# Side-chain replacements in a minibinder against thioredoxin 2

The surface that this minibinder covers on thioredoxin 2 from Enterobacterales is made of helical segments, strands and neighbouring loops. It presents aromatic and aliphatic side chains alongside charged residues and exposed backbone. The binder has 64 residues and meets this surface with its first and third helices.

Target sequence: MLAQAVVDINETNLHQTLEQSMSIPVLFYFWSERSQHCLQLTPVLDKLAAEYAGQFILAKVDCDAEQMIASQFGLRSIPTVYLFKDGQPVDGFQGPQPEEAIRDLLQRFLPKEEDLKLAQAQELLAAGNAAEALPLLKDAWQSSQQRSDIGLTLAETQIALSRSEDAEAGAGDHPVAGSRYALSRPGGAD

Starting binder sequence: MSEELEQMINILLILAEARGVEITREELEERAFRRIRERGFDPDSIRDVFRLIREIYHEIFVGR

Computed backbone of the complex, before any changes:
Amino acid sequence: MLAQAVVDINETNLHQTLEQSMSIPVLFYFWSERSQHCLQLTPVLDKLAAEYAGQFILAKVDCDAEQMIASQFGLRSIPTVYLFKDGQPVDGFQGPQPEEAIRDLLQRFLPKEEDLKLAQAQELLAAGNAAEALPLLKDAWQSSQQRSDIGLTLAETQIALSRSEDAEAGAGDHPVAGSRYALSRPGGAD
Amino acid sequence: MSEELEQMINILLILAEARGVEITREELEERAFRRIRERGFDPDSIRDVFRLIREIYHEIFVGR
Repeated sequence: MLAQAVVDINETNLHQTLEQSMSIPVLFYFWSERSQHCLQLTPVLDKLAAEYAGQFILAKVDCDAEQMIASQFGLRSIPTVYLFKDGQPVDGFQGPQPEEAIRDLLQRFLPKEEDLKLAQAQELLAAGNAAEALPLLKDAWQSSQQRSDIGLTLAETQIALSRSEDAEAGAGDHPVAGSRYALSRPGGAD
Repeated sequence: MSEELEQMINILLILAEARGVEITREELEERAFRRIRERGFDPDSIRDVFRLIREIYHEIFVGR
């Protein structure tokens, strides 16, 4: 699973980390303690790695300690940052960048928050936990401006909860028009 | 050759070594220059460089 958001790169893990980008995006950061730009950039990248924990790995290459790796990449300026996704480099920059430019780069290539919530809700539904999936789907539905695939999953979840609620309530008088469909409650409430 | 293109070719060589694919820098450079010449990729555009490298990556590692 997700063990670390930040990894220090050396010869023993370079290739493994590059291959890991087949599964989770990896942001390679080539830095040196001798660079004032890196002194300013490192805390920004650390902040973003923590903020996006689980969505990408920050792979730090200390170019003073890992001169062979830096030579392999042929770097001509520090800092250099490359984003790897699906096993290949997809974007990058050299030199200092403001935090918002880096955030924009990440947002172009990382999954959107509503997609992550939809995936998590689908896992909960597969495990039979419709009540726990519902708030994720509602949040994703609203934040995506009512995206239809999320809306369909939300409706299915509400129907599943209504059927479970109907079975538990044992509605004593069964009017033909009982409207259990509109009662969306977490945890199978009353 | 632009600095960005040179670094992307270096990255392709690193990936080839990691995956046991034999390919030379000269072959990668020829694939890149063919695309610049024939399809008008701009080697001074970082966006074009990443698109060019993605195509070469697919030719070499995905195997069409």

All structures and binding changes here come from computation on predicted interfaces, not from measurement. Each mutant is made from, and compared with, the current lead, meaning the best design up to that point.

## Phe50 to Met and Ile53 to Val

Of the starting design and this mutant, the better predicted binder is the starting design. In the binder's third helix, Phe50 lies across the target's Tyr82 and the strand from Pro89 to Gly92. Methionine no longer reaches Gly92, while Val53 settles against the target's Pro89. A flat ring may cover the strand better, but the effects of the two replacements cannot be separated.

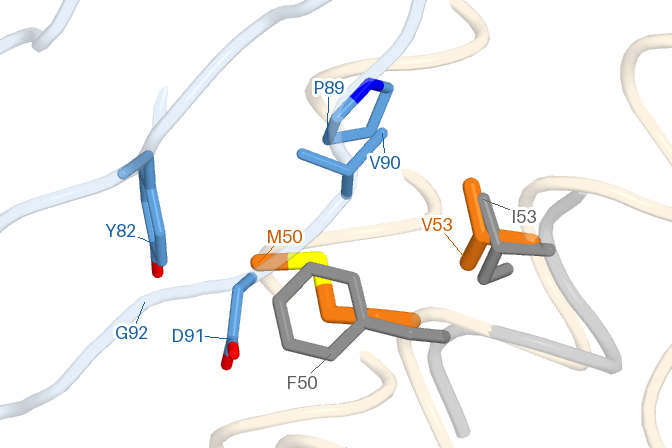
Phe50 to Met and Ile53 to Val, with old side chains in gray, new ones in orange, and the target's Tyr82 and Pro89 to Gly92 in blue. Each close-up shows one of several predicted models, with close polar atoms joined by dashes; only those that persist from model to model count as bonds in the text.

## Glu4 to Leu

According to the prediction, this replacement makes the binder better at holding the target, and it is carried forward. Glu4, in the first helix, has no stable partner, whereas leucine grazes the target's Tyr82. The contact is light, but a nonpolar side chain plausibly suits the edge of that ring better than a carboxylate does.

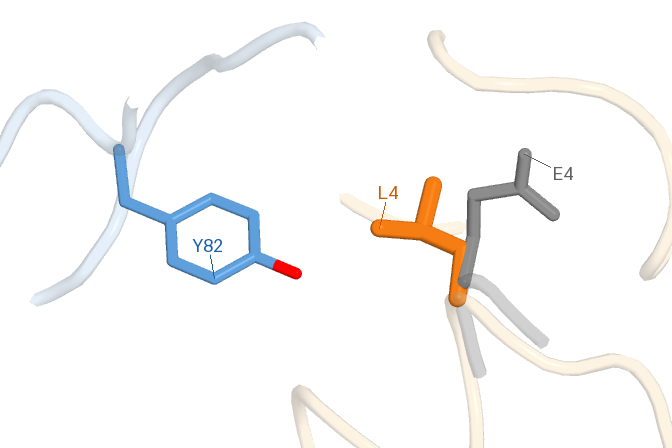
Glu4 to Leu beside the target's Tyr82.

## Leu15 to Ser and Arg54 to Gln

In the model, this pair renders the binder far less sticky toward the target. In the current lead, Leu15 rests on the target's Leu18, and Arg54 only brushes the target's Gln88. The mutant cannot be placed reliably, so lost hydrophobic contact at position 15 is only a possible explanation.

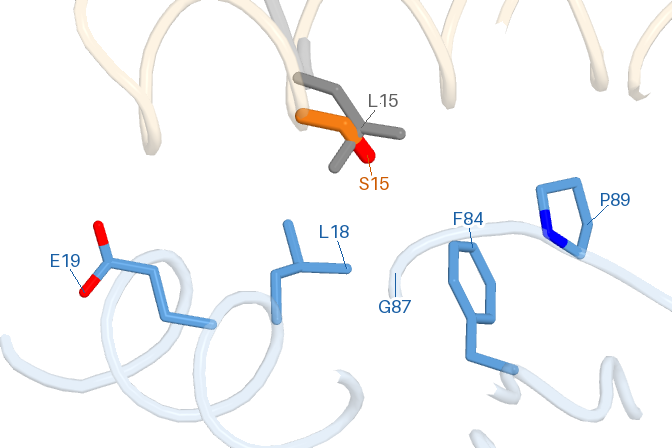
Leu15 to Ser, with the target's Leu18, Glu19, Phe84, Gly87 and Pro89.

## Ala18 to Met

Between the current lead and this mutant, the prediction favors the mutant, which becomes the lead. Ala18, in the first helix, reaches only the target's His15, while methionine extends to its Leu18 and Glu19 as well. The long, flexible side chain appears to fill space along the target helix, although the binder's Leu15 gives up its own contact with Leu18.

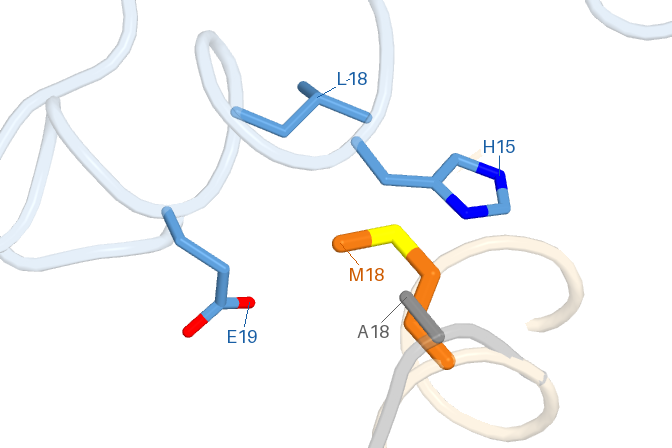
Ala18 to Met, with the target's His15, Leu18 and Glu19.

## Leu4 to Phe

This replacement is predicted to make the binder worse at holding the target, so leucine stays. Both side chains lie against the target's Tyr82, but with phenylalanine the binder's Gln7 stops packing on that ring. The bulkier residue may crowd its neighbour.

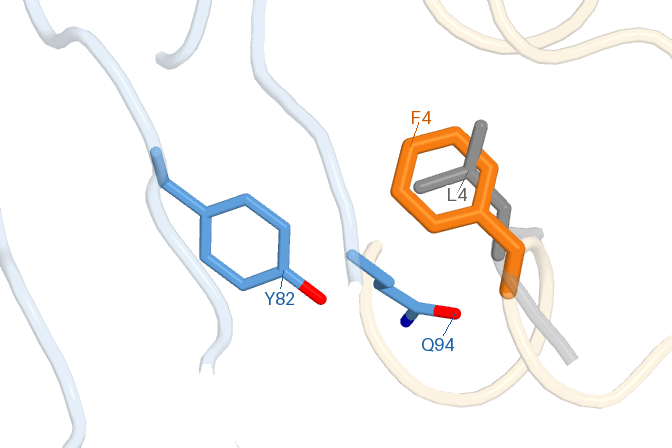
Leu4 to Phe near the target's Tyr82 and Gln94.

## Met8 to Ile

Isoleucine leaves the modelled binder less sticky toward the target. Met8, in the first helix, spans the target's Tyr82 and Pro89, whereas isoleucine keeps only Tyr82, and the binder's Gln7 again loses its packing there. The shorter, branched side chain seems to lack the necessary reach.

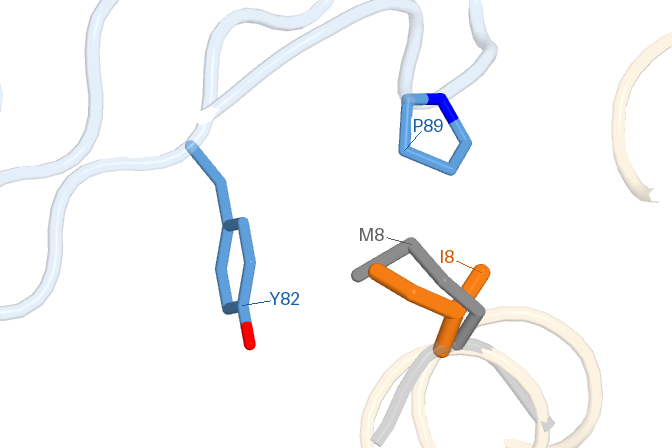
Met8 to Ile, with the target's Tyr82 and Pro89.

## Asn10 to Val

Neither the current lead nor this mutant is clearly the better predicted binder, and the lead stands. Asn10 sits against the target's Phe73 and hydrogen-bonds to its backbone. Valine keeps the packing without the bond, perhaps offsetting the loss by offering the ring a nonpolar surface.

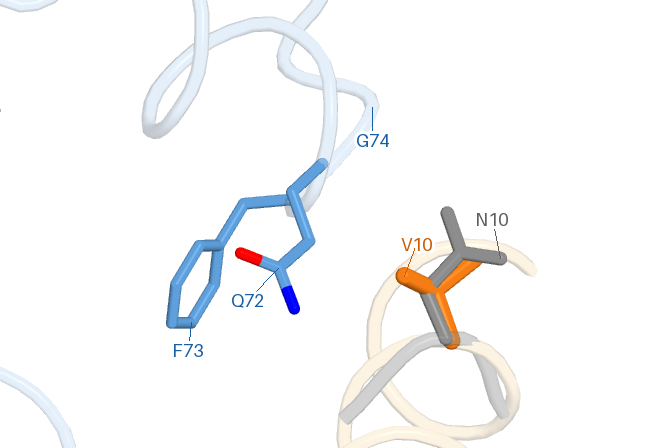
Asn10 to Val beside the target's Gln72, Phe73 and Gly74.

## Arg19 to Phe

By the prediction, this replacement makes the binder far worse at holding the target. From the first helix, Arg19 forms a salt bridge with the target's Glu19 and a hydrogen bond to the backbone of its Gly87. Phenylalanine can make neither and finds no lasting contact instead, while the binder's Met18 also loses Glu19. These losses probably account for the drop.

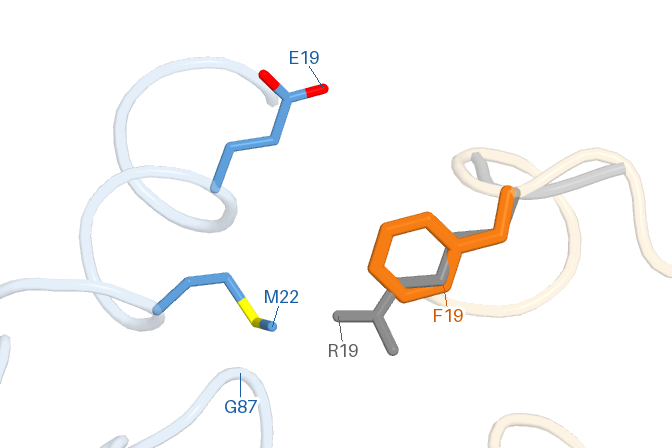
Arg19 to Phe, with the target's Glu19, Met22 and Gly87.

## Leu4 to Gln and Phe50 to His

Together these replacements render the binder far less sticky in the model. In the current lead, Leu4 covers the target's Tyr82 and Phe50 its strand from Pro89 to Gly92. Making both more polar may weaken hydrophobic packing, but no dependable arrangement emerges for the mutant, and neither replacement can be blamed alone.

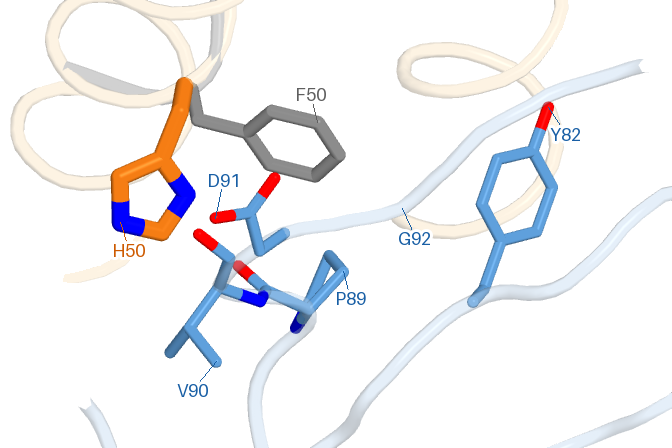
Phe50 to His, laid onto the earlier design's pose, with the target's Tyr82 and Pro89 to Gly92.

## Arg39 to Glu

The current lead and this mutant are expected to bind about equally well, so arginine stays. Position 39 lies in the binder's second helix, where neither side chain engages the target steadily. This presumably explains why reversing the charge matters so little.

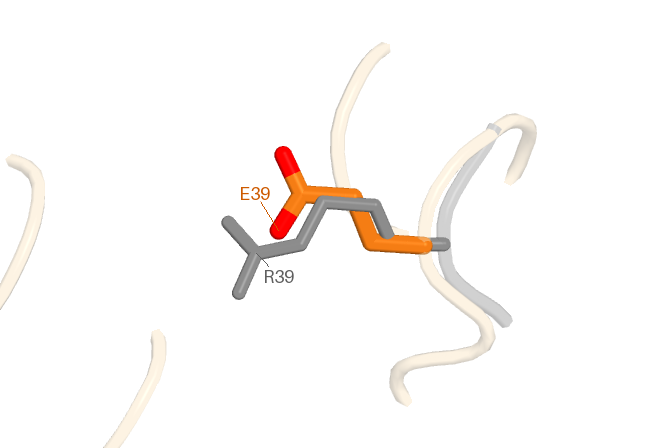
Arg39 to Glu, with no target residue close enough to be drawn.

## Phe33 to Arg and His58 to Asn

According to the prediction, this pair makes the binder no better or worse at holding the target, and it is not adopted. Position 33, in the second helix, has no regular target partner before or after. Position 58, in the third, only skims the target's Gln88 with either side chain.

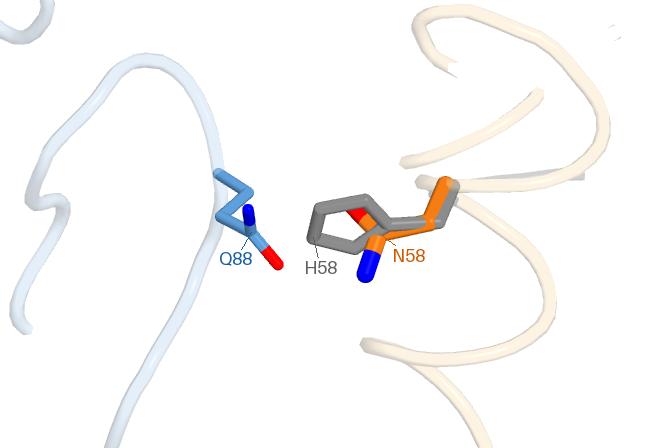
His58 to Asn beside the target's Gln88.

## Gln7 to Asn and His58 to Asn

This pair renders the modelled binder stickier toward the target, and both replacements enter the current lead. Gln7 lies against the target's Leu75 and Tyr82 and hydrogen-bonds to its Tyr82, Gln94 and Gly74 backbone. The shorter asparagine keeps only the bond to Tyr82, and the binder's Glu3 now bonds to Gln94. Asn58 remains at the fringe, by the target's Gln88.

The earlier neutral mutant containing Asn58 points toward position 7, although Asn7 is not tested alone. The contacts do not readily explain the gain.

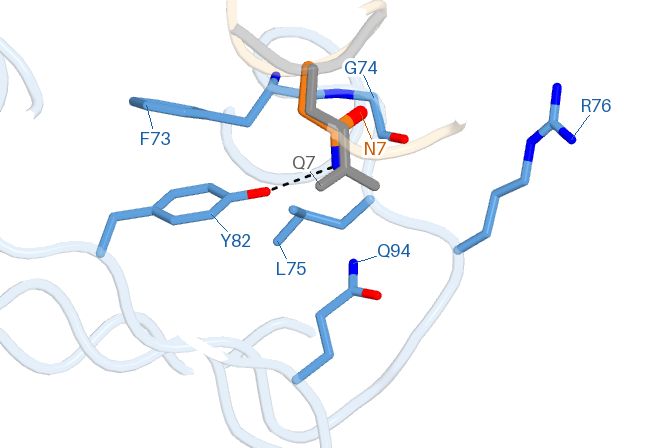
Gln7 to Asn, with the target's Phe73 to Arg76, Tyr82 and Gln94.

## Glu6 to His and Phe50 to Thr

Of the current lead and this mutant, the lead is by far the better predicted binder. Histidine forfeits the salt bridge from Glu6 to the target's Arg76 and scarcely meets its Gly74. Threonine keeps the target's Val90 and Asp91 but loses Pro89 and Gly92. The salt bridge from the binder's Arg19 also disappears, so the damage seems widespread, and either replacement could contribute.

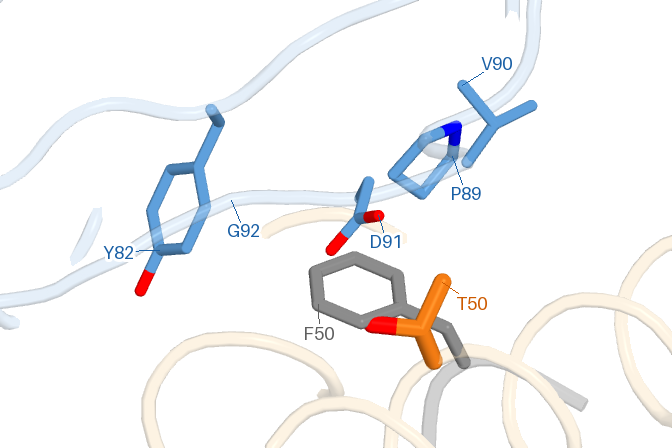
Phe50 to Thr, with the target's Tyr82 and Pro89 to Gly92.

## Leu15 to Val and Phe50 to Tyr

These replacements are computed to make the binder worse at holding the target. Valine loses the faint contacts of Leu15 with the target's Gly87 and Pro89, and the binder's Arg19 loses its bond to Gly87. Tyrosine retains most of the strand packing and adds hydrogen bonds to the backbone of the target's Asp91 and Gly92. Added bonds thus do not ensure a better mutant, though tyrosine's own effect is unresolved.

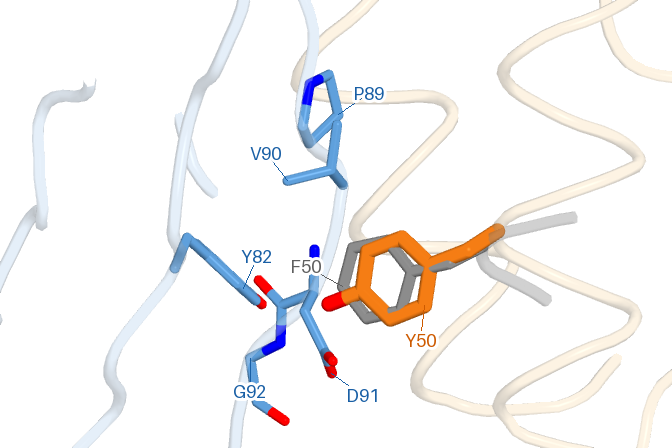
Phe50 to Tyr, with the target's Tyr82 and Pro89 to Gly92.

## Tyr57 to Phe

In the model, this replacement leaves the binder no more or less sticky, and tyrosine stays. Either ring rests on the target's Gly87 and Gln88 from the third helix, suggesting that the hydroxyl adds little. The salt bridge from the binder's Arg19 is lost here without evident cost.

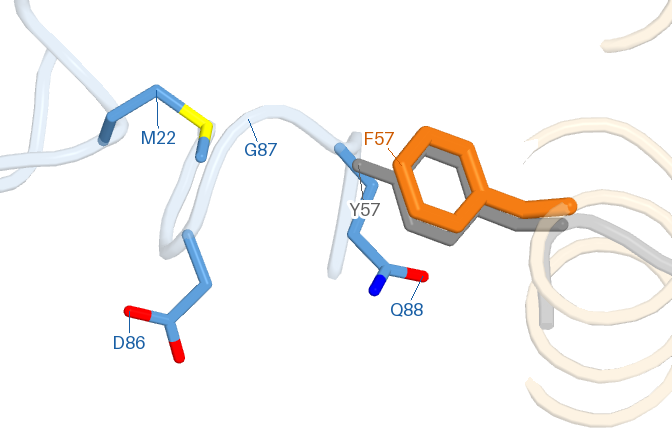
Tyr57 to Phe, with the target's Met22, Asp86, Gly87 and Gln88.

## Phe50 to Lys

Between the current lead and this mutant, predicted binding strongly favors the lead. A flexible, charged side chain replaces the ring covering the target's Pro89 to Gly92, and the binder no longer takes up a trustworthy position. Because this replacement comes alone, it gives the clearest reason to infer that the strand prefers a nonpolar partner.

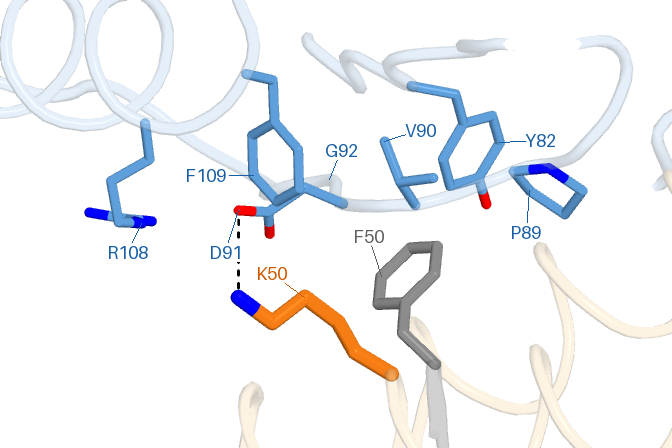
Phe50 to Lys, with the target's Tyr82, Pro89 to Gly92, Arg108 and Phe109.

## Glu4 to Leu, Gln7 to Asn, Ala18 to Met and His58 to Asn together

The best design overall carries these four replacements. It is predicted to bind far better than the starting design, and its interface is modelled with confidence.

Final binder sequence: MSELLENMINILLILAEMRGVEITREELEERAFRRIRERGFDPDSIRDVFRLIREIYNEIFVGR

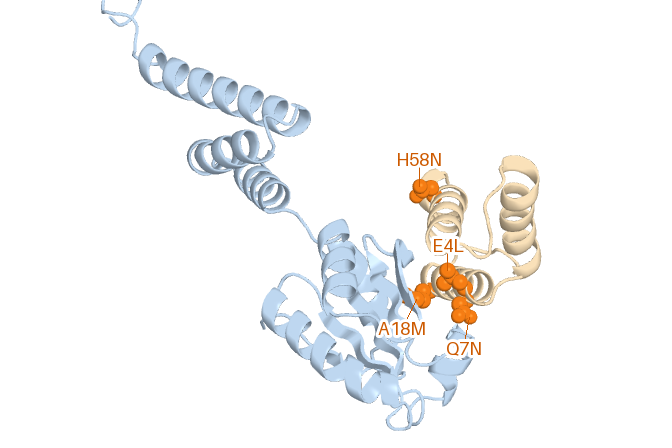
The whole final complex, with the target pale blue, the binder pale orange and the side chains that differ from the start as orange spheres.

The predictions favor a binder whose first helix lays nonpolar side chains over the target's Phe73, Tyr82, Phe84 and Pro89. The binder's Ile11 and Ile14 contribute here but are never varied. Shape matters as well as polarity: leucine is preferred to glutamate or phenylalanine at position 4, methionine to isoleucine at 8, and methionine to alanine at 18, which faces the target's His15, Leu18 and Glu19. In the third helix, phenylalanine is favored at 50, over the target strand, and either tyrosine or phenylalanine serves at 57.

Around this core, the favored binder keeps Arg19 for the target's Glu19 and Gly87 backbone, and Glu3 and Glu6 beside the target's Arg76. Asn7, adopted with Asn58, bonds to the target's Tyr82. Binder positions 10, 33, 39 and 58 tolerate the replacements tried. The predictions argue most directly against lysine at 50 and phenylalanine at 19. Other departures from Phe50, and smaller side chains in place of Leu15, also appear best avoided, although that evidence comes only from paired replacements.